Antibody substitutions against an ASCH domain-containing protein from Nostocales

Target sequence: MKAISLWQPWASLIPLGMKQVETRHWSTRYKGDLLICSARRDNSSQETYFYEVVKPINPKLTYNDFPFGMAVAVVNLKNCLLMTNELISKQTSLEISLGLWEVGRYAWMFDNIRPIKPFEVIGRQGLFEVNFNG

Starting antibody Fv, numbered sequentially along each chain: VH: QVQLVESGGGVVQPGRSLRLSCAASGFTFPALYMHWVRQAPGKGLEWVAIIVDVGNNTYYADSVKGRFTISRDNSKNTLHLQMNSLRAEDTAIYYCARWNIYLTLSGSLKLDVVWGQGTTVTVSS VL: QSVLTQPPSVSEAPRQRVTISCSGSSSNIGIVSVNWYQQFPGKAPKLLIYYKDKRPSGVSDRFSGSKSGTSASLAISGLQSEDEAYYYCAAWDSSSLTYVFGGGTKLTVL

Folding the sequences together gives this model.
Amino acid sequence: MKAISLWQPWASLIPLGMKQVETRHWSTRYKGDLLICSARRDNSSQETYFYEVVKPINPKLTYNDFPFGMAVAVVNLKNCLLMTNELISKQTSLEISLGLWEVGRYAWMFDNIRPIKPFEVIGRQGLFEVNFNG
Amino acid sequence: QVQLVESGGGVVQPGRSLRLSCAASGFTFPALYMHWVRQAPGKGLEWVAIIVDVGNNTYYADSVKGRFTISRDNSKNTLHLQMNSLRAEDTAIYYCARWNIYLTLSGSLKLDVVWGQGTTVTVSS
Amino acid sequence: QSVLTQPPSVSEAPRQRVTISCSGSSSNIGIVSVNWYQQFPGKAPKLLIYYKDKRPSGVSDRFSGSKSGTSASLAISGLQSEDEAYYYCAAWDSSSLTYVFGGGTKLTVL
Repeated sequence: MKAISLWQPWASLIPLGMKQVETRHWSTRYKGDLLICSARRDNSSQETYFYEVVKPINPKLTYNDFPFGMAVAVVNLKNCLLMTNELISKQTSLEISLGLWEVGRYAWMFDNIRPIKPFEVIGRQGLFEVNFNG
Repeated sequence: QVQLVESGGGVVQPGRSLRLSCAASGFTFPALYMHWVRQAPGKGLEWVAIIVDVGNNTYYADSVKGRFTISRDNSKNTLHLQMNSLRAEDTAIYYCARWNIYLTLSGSLKLDVVWGQGTTVTVSS
Repeated sequence: QSVLTQPPSVSEAPRQRVTISCSGSSSNIGIVSVNWYQQFPGKAPKLLIYYKDKRPSGVSDRFSGSKSGTSASLAISGLQSEDEAYYYCAAWDSSSLTYVFGGGTKLTVL
């Protein structure tokens, strides 16, 4: 299964139903099932983001409960769209705060988001393959 | 350009109510966070309340909890503060503030804050 | 008293450097970023520093911020008379889910 790696907390916001779009400076022609993995990287900026942005929206969450270096969800990658002023203007305030929305970047649109029991994955840059059959 | 204009301030007796409004304009999407902040004469800034666009979550300073209610109407781009059971210590200039939050590539946030000019509330006998 | 503690006033001569301190706790400055606001008398506050050390567009590089542990600092170099204002640190408090201001510091340029 194709996979991508995100930093926490953004990786876990997808199976939590808060994040439906990944923002990247690069695109893909791939469509279909995509495994969402959390990177092992954990720094103070990630924890600060969680407590300033995520915690007020979902106060029952705690940063230290998020899995690192693990697969956390399967999504359907529906489209990869070039960001224009029009596309950005249609996004919710939440989605804008959860990604880097700038003209010329790419919006990776997800649907059919399926949380999974987390399992360890060695993440790689870009799209990579993981032996997983759902 | 983003602009915030507060209204509804005035002179009232203790125990009475006031409703403050904040009209917002010049932005392409609703802000995730809108705030009320007050400043008593000769004193520092005191945060009063926040409303979060998602889930209509609201949080209050202990000094106003149970007496004040923050609300927003995104269709009219307005923020409100209903102030009940007013006390002398509620006398202040009341500002609304809009936080515009963006994520950076380094995983940190970019924050842009717009303040209104303030509206004065005086609570006295 | 204020959840965040600042000195009530600081003063320094023109063209010198001044530092304004802000002390908090593990539930605010210890885990979240610090913002700094500048306020001139009779005016609304203005965001001066955000996320401990970042400047909004239009803010001079004479202003800098830093954070260590549960404390933060605002530094102003090359002091000018137009820097006379009140300065407030502020941060989220993650345990109470409130935004907290320091008591404010009056800067006087001698």

All structures and binding changes described here are computed predictions, not experimental observations.

1. How does the starting design respond to heavy-chain P30R with light-chain V32L? The candidate ranks lower. In CDR-H1, R30 only grazes target Q91, T92 and S93. In CDR-L1, L32 packs on target Y51 instead of E52, and light-chain S33 loses its backbone hydrogen bond to target E52. Heavy-chain L103 also leaves target Y49. These losses may explain the drop, but neither substitution can be blamed alone.

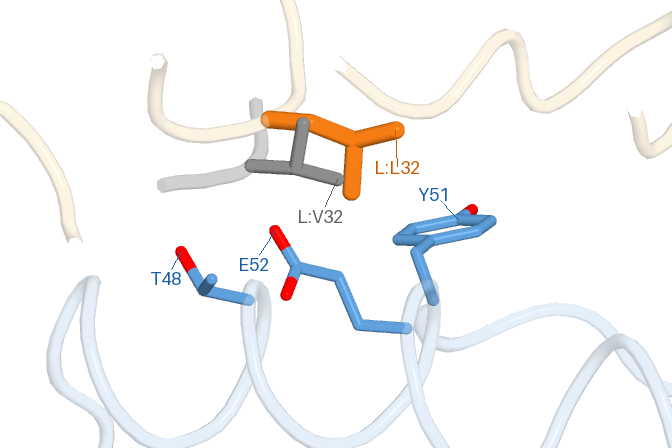
Light-chain V32L beside target T48, Y51 and E52, with the old side chain gray, the new one orange and target residues blue. In every panel, a dashed line is a polar contact in that particular model; only those that persist from model to model count as bonds in the text.

2. What about heavy-chain Y102L with light-chain V32A? The pair is predicted to be harmless, and the starting design remains the running best. Either residue at CDR-H3 position 102 merely brushes target I96. Alanine gives up valine's packing on target E52, which suggests that this contact is dispensable.

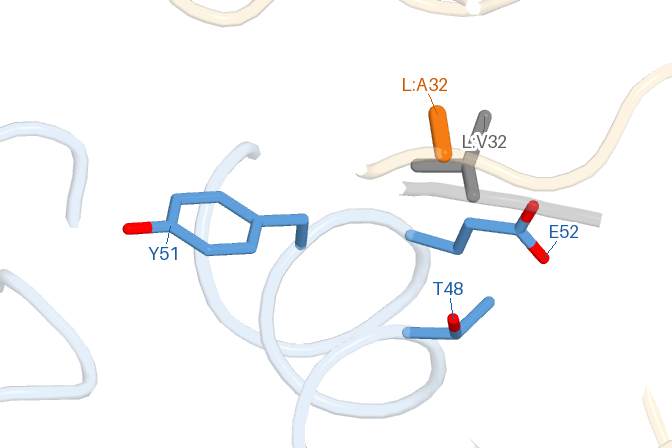
Light-chain V32A near target T48, Y51 and E52.

3. What does light-chain W92N do in CDR-L3? The candidate ranks about the same and is not kept. Tryptophan lies against target E52 and P56, whereas the smaller asparagine hardly reaches E52. New packing of heavy-chain L32 on target L94 may compensate.

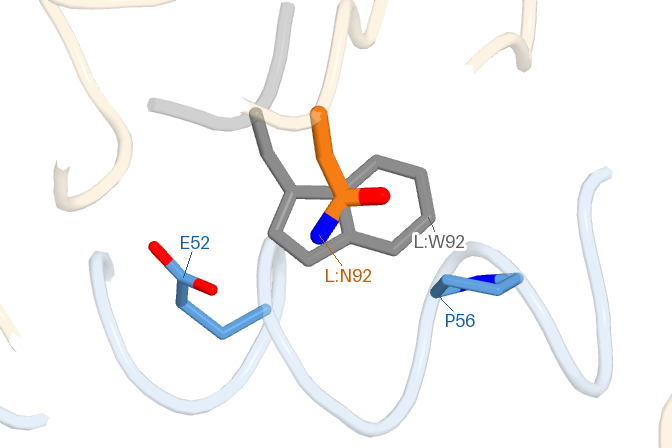
Light-chain W92N with target E52 and P56.

4. How does heavy-chain Y33A/V52T fare alongside light-chain V32A? It ranks far worse. In CDR-H1, Y33 hydrogen-bonds to the backbone of target E52 and V53 and packs on P56, while alanine makes no steady contact. In CDR-H2, T52 loses valine's faint touch on target P56 and I57. Since V32A was tolerated earlier, the missing tyrosine is the likeliest cause, though it is not tested alone.

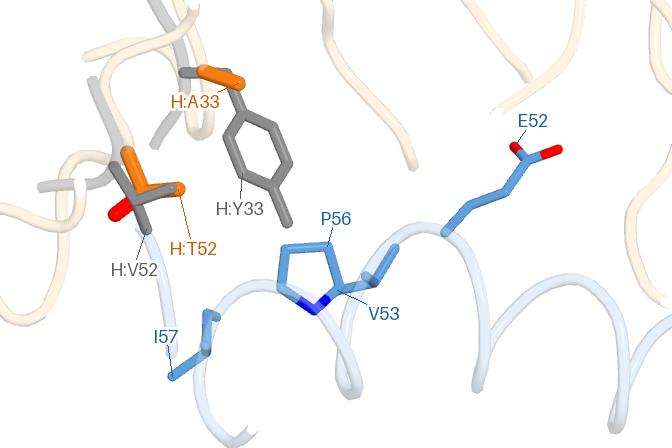
Heavy-chain Y33A/V52T with target E52, V53, P56 and I57.

5. What follows from heavy-chain L105V with light-chain L97N? The combination is predicted to be harmful. Valine in CDR-H3 is shorter than leucine and loses the packing on target L100, while asparagine in CDR-L3 trades target K55 for P59. Heavy-chain N57 also loses its hydrogen bond to the target P56 backbone. Either substitution could be responsible.

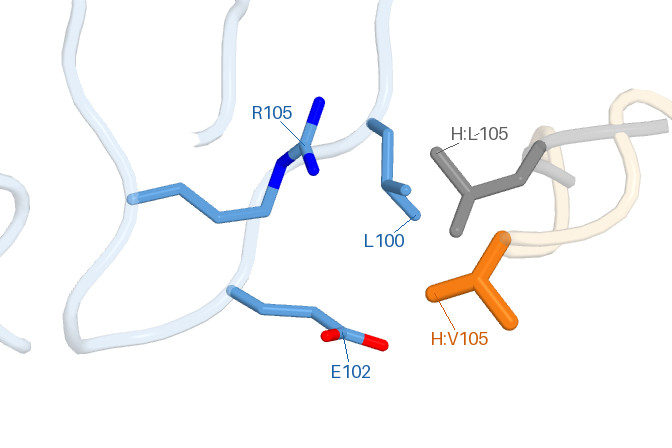
Heavy-chain L105V near target L100, E102 and R105.

6. Where does heavy-chain Y102F with light-chain S33N rank? It ranks level with the running best, which stays. F102 loses only a marginal contact with target I96. In CDR-L1, N33 keeps the backbone hydrogen bond to target E52 and adds packing on T48, without evident benefit.

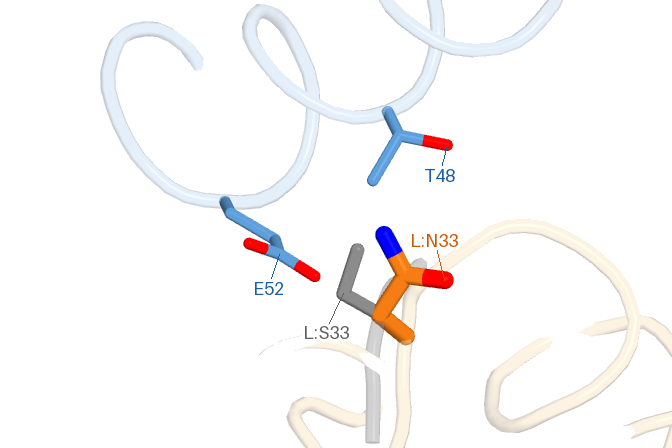
Light-chain S33N beside target T48 and E52.

7. What is the effect of heavy-chain Y59F/L103H/L109K? The candidate ranks far lower, and no reliable binding arrangement emerges. Phenylalanine lacks the hydroxyl of CDR-H2 Y59, which hydrogen-bonds to the target P56 backbone. In CDR-H3, L103 had packed on target W10, Y49 and G99, and L109 on Y49 and V53. Polar or charged replacements plausibly suit this largely hydrophobic surface poorly, but the individual effects are unknown.

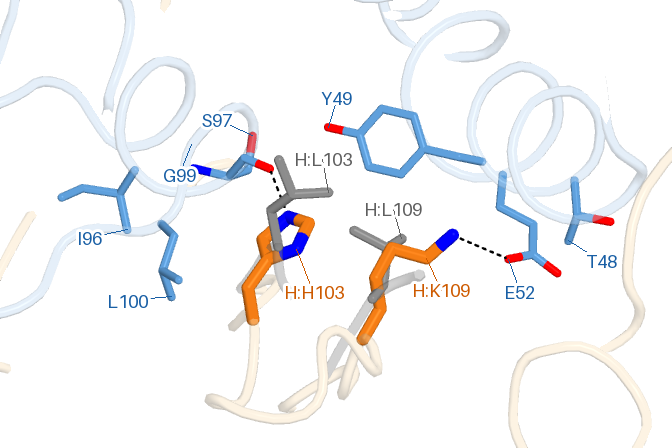
Heavy-chain L103H/L109K with target T48, Y49, E52, I96, S97, G99 and L100.

8. How does light-chain I31Q perform in CDR-L1? It ranks worse. Isoleucine packs on target E47 and Y51 and hydrogen-bonds through its backbone to T48, whereas glutamine keeps only the Y51 packing. A branched hydrophobic side chain probably seats this loop better against the target helix.

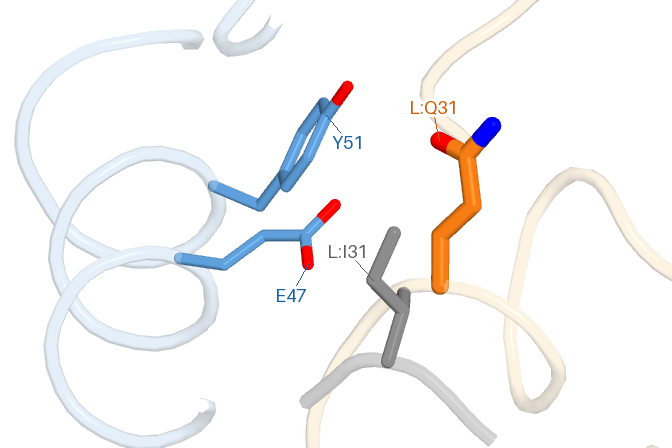
Light-chain I31Q next to target E47 and Y51.

9. Does heavy-chain I101L change the ranking? The substitution is predicted to be harmless, and the running best stands. Both isomers sit in CDR-H3 with only glancing contact to target V53 and S97. Heavy-chain L103 loses its packing on target Y49 at no apparent cost.

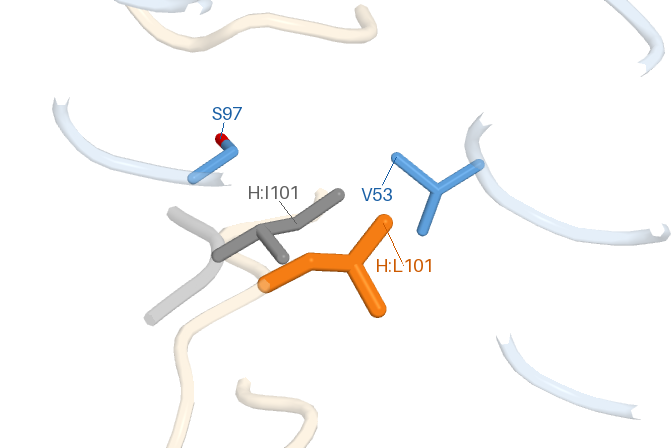
Heavy-chain I101L near target V53 and S97.

10. What happens with heavy-chain L32R in CDR-H1? The result ranks lower. Leucine packs on target I57, but arginine lies against S97 instead. Nearby, heavy-chain F29 and Y33 lose their packing on target I96 and P56, respectively. A long, charged side chain seems to unsettle these hydrophobic contacts.

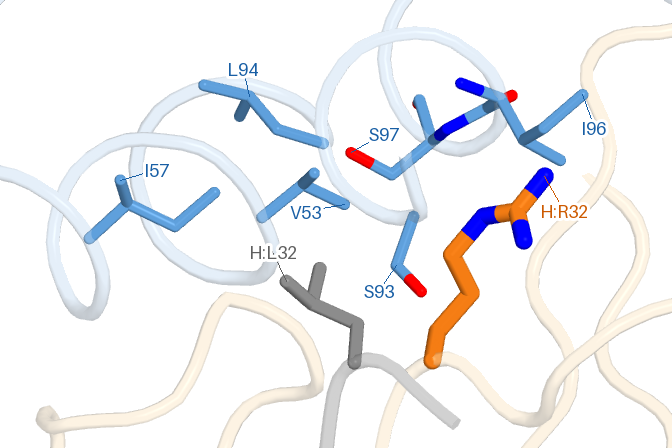
Heavy-chain L32R among target V53, I57, S93, L94, I96 and S97.

11. And light-chain S33G? It is predicted to be harmful, although the backbone hydrogen bond to target E52 survives. The only packing lost, heavy-chain L103 on target Y49, also vanished harmlessly in candidate 9, so contacts do not explain the result. Glycine may make CDR-L1 too flexible.

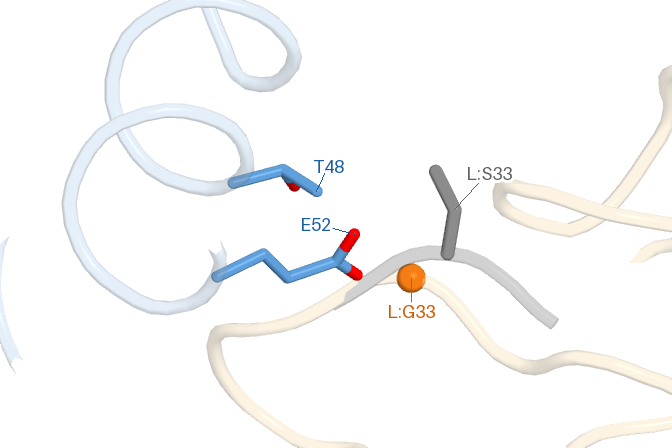
Light-chain S33G with target T48 and E52.

12. What comes of heavy-chain P30R/V52T? This candidate ranks higher and becomes the running best. The antibody shifts on the target. Where proline only brushed target S93, R30 hydrogen-bonds to the backbone of target I88 and Q91, and through its own backbone to S93. Arginine's donor groups suit such backbone carbonyls. T52 packs on target P56 and I57, which valine scarcely reached, and heavy-chain D53 moves its hydrogen bond from target S93 to S97. Both substitutions appeared in lower-ranking candidates, so context evidently matters.

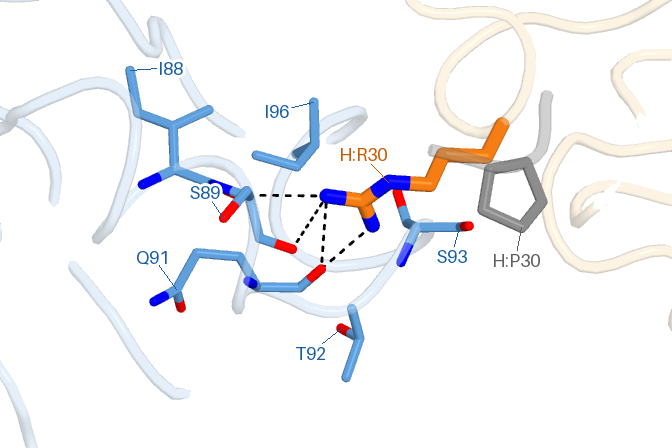
Heavy-chain P30R with target I88, S89, Q91, T92, S93 and I96.

13. How does this running best take heavy-chain Y59D/L109G with light-chain Y51L? The candidate ranks far worse, with no dependable placement on the target. Heavy-chain Y59 had gripped target P56, and L109 had packed on target S45, T48 and Y49. Light-chain Y51, in CDR-L2, had packed on target T48 and E52 and hydrogen-bonded to E52. Shrinking all three probably removes too much support.

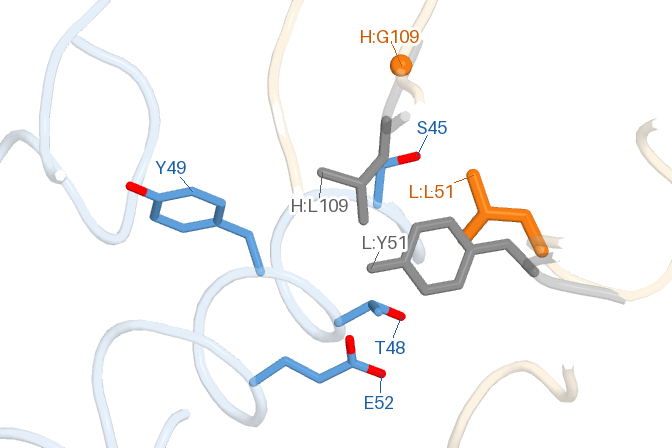
Heavy-chain L109G and light-chain Y51L, laid onto the earlier design's pose, with target S45, T48, Y49 and E52.

14. What does heavy-chain V54D do in CDR-H2? It is predicted to be helpful and is carried forward. Valine packs on target S93 and L94, while aspartate only skims S93. Heavy-chain D53 and N57 gain packing on target S93 and P56, respectively, but contacts with target I57 are lost. The contacts offer no clear reason for the gain.

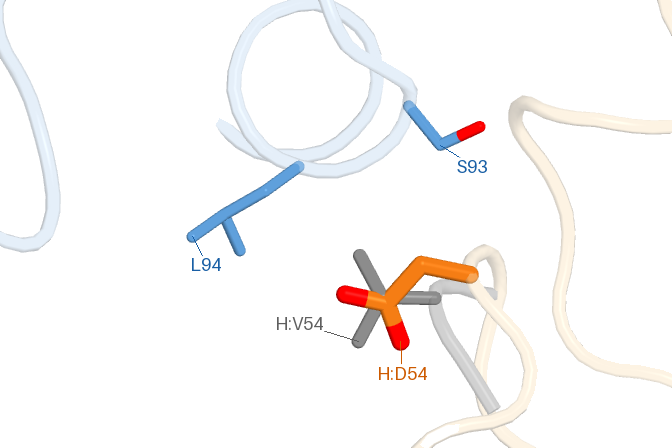
Heavy-chain V54D beside target S93 and L94.

15. Where does heavy-chain L109S with light-chain Y51W/S94G land? It ranks far lower. S109 loses leucine's packing on target S45, T48 and Y49. Light-chain W51 still meets target T48 but lacks tyrosine's hydrogen bond to E52, and G94 in CDR-L3 loses the packing on target Y51. Every candidate replacing heavy-chain L109 has dropped sharply, which implicates that leucine without isolating it.

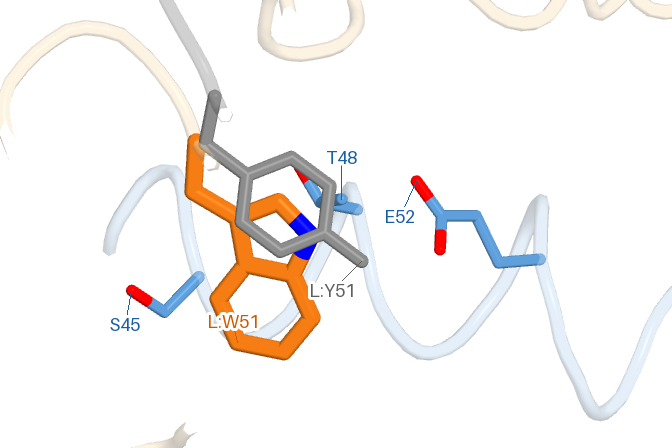
Light-chain Y51W near target S45, T48 and E52.

16. What about heavy-chain D53P/W99L with light-chain V32L? The candidate ranks better and takes over as the running best. P53 keeps the packing on target S97 but gives up the hydrogen bond to it and the packing on S93. Heavy-chain position 99 has no steady target contact either way, and light-chain position 32 stays on target Y51. Elsewhere in the heavy chain, T52 regains target I57, D54 packs on target L94, and framework N74 hydrogen-bonds to target S93. Proline may steady CDR-H2, but the credit cannot be divided.

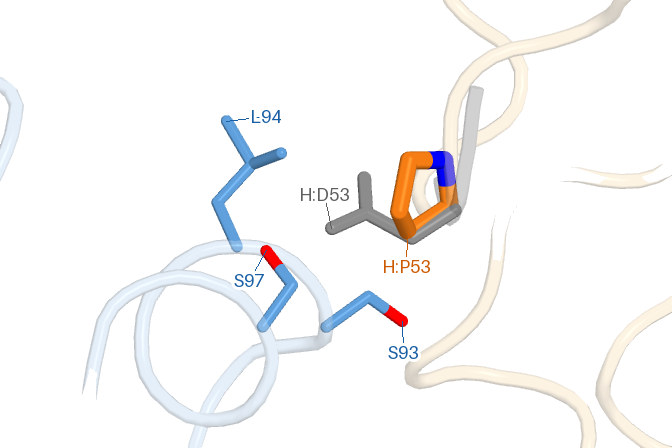
Heavy-chain D53P with target S93, L94 and S97.

17. How does light-chain L97I compare? It ranks about the same and is not adopted. Isoleucine keeps leucine's packing on target K55 and adds P56 and P59, so broader contact here brings no predicted gain.

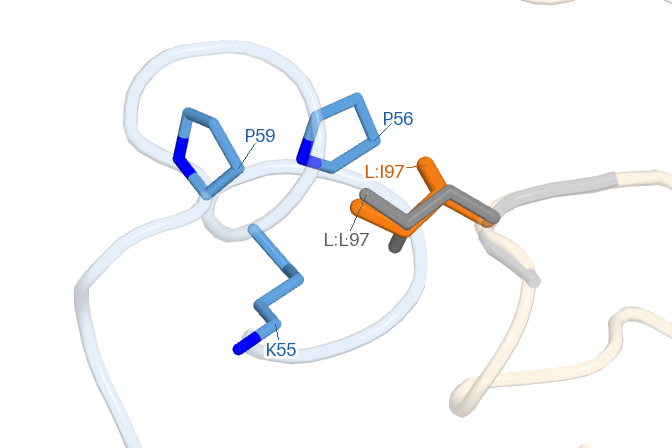
Light-chain L97I beside target K55, P56 and P59.

The best design overall is candidate 16, which ranks far better than the start and has a confidently predicted interface. It carries heavy-chain P30R/V52T/D53P/V54D/W99L and light-chain V32L.

Its sequence is: VH: QVQLVESGGGVVQPGRSLRLSCAASGFTFRALYMHWVRQAPGKGLEWVAIITPDGNNTYYADSVKGRFTISRDNSKNTLHLQMNSLRAEDTAIYYCARLNIYLTLSGSLKLDVVWGQGTTVTVSS VL: QSVLTQPPSVSEAPRQRVTISCSGSSSNIGILSVNWYQQFPGKAPKLLIYYKDKRPSGVSDRFSGSKSGTSASLAISGLQSEDEAYYYCAAWDSSSLTYVFGGGTKLTVL

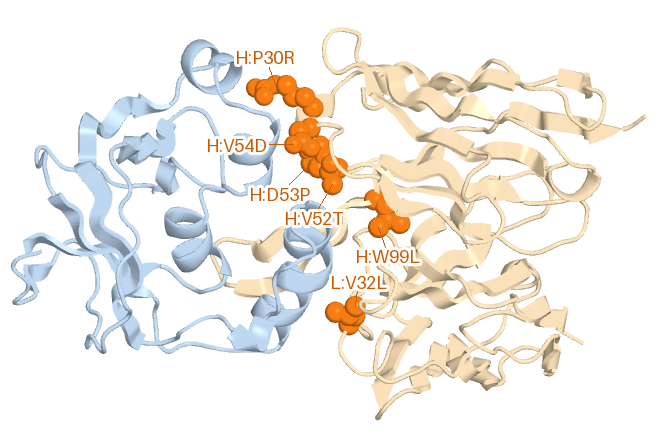
The final complex, with the target pale blue, the antibody pale orange and side chains that differ from the start as orange spheres.

The predictions favor a binder that covers the target stretch from S44 to I57 while also reaching I88 to L100. On the heavy chain, they favor tyrosines at 33 and 59, which pair ring packing on target P56 with hydrogen bonds to the target backbone. Leucines at 103, 105 and 109 supply hydrophobic packing on target W10, L100 and S45/T48, respectively. Arginine at 30, bonding to the backbone of target I88 and Q91, is favored together with threonine at 52. Aspartate is preferred to valine at 54, and proline fits at 53 in the combination tested. On the light chain, the predictions favor keeping isoleucine at 31, serine or asparagine at 33 by target E52, and tyrosine at 51 against target T48.

Heavy-chain 101 and 102 and light-chain 92 tolerate the replacements tried. The substitutions to avoid on their own evidence are heavy-chain L32R, light-chain I31Q and light-chain S33G. Stripping the interface tyrosines or making the CDR-H3 leucines small or polar also looks costly, though that inference rests on combined substitutions.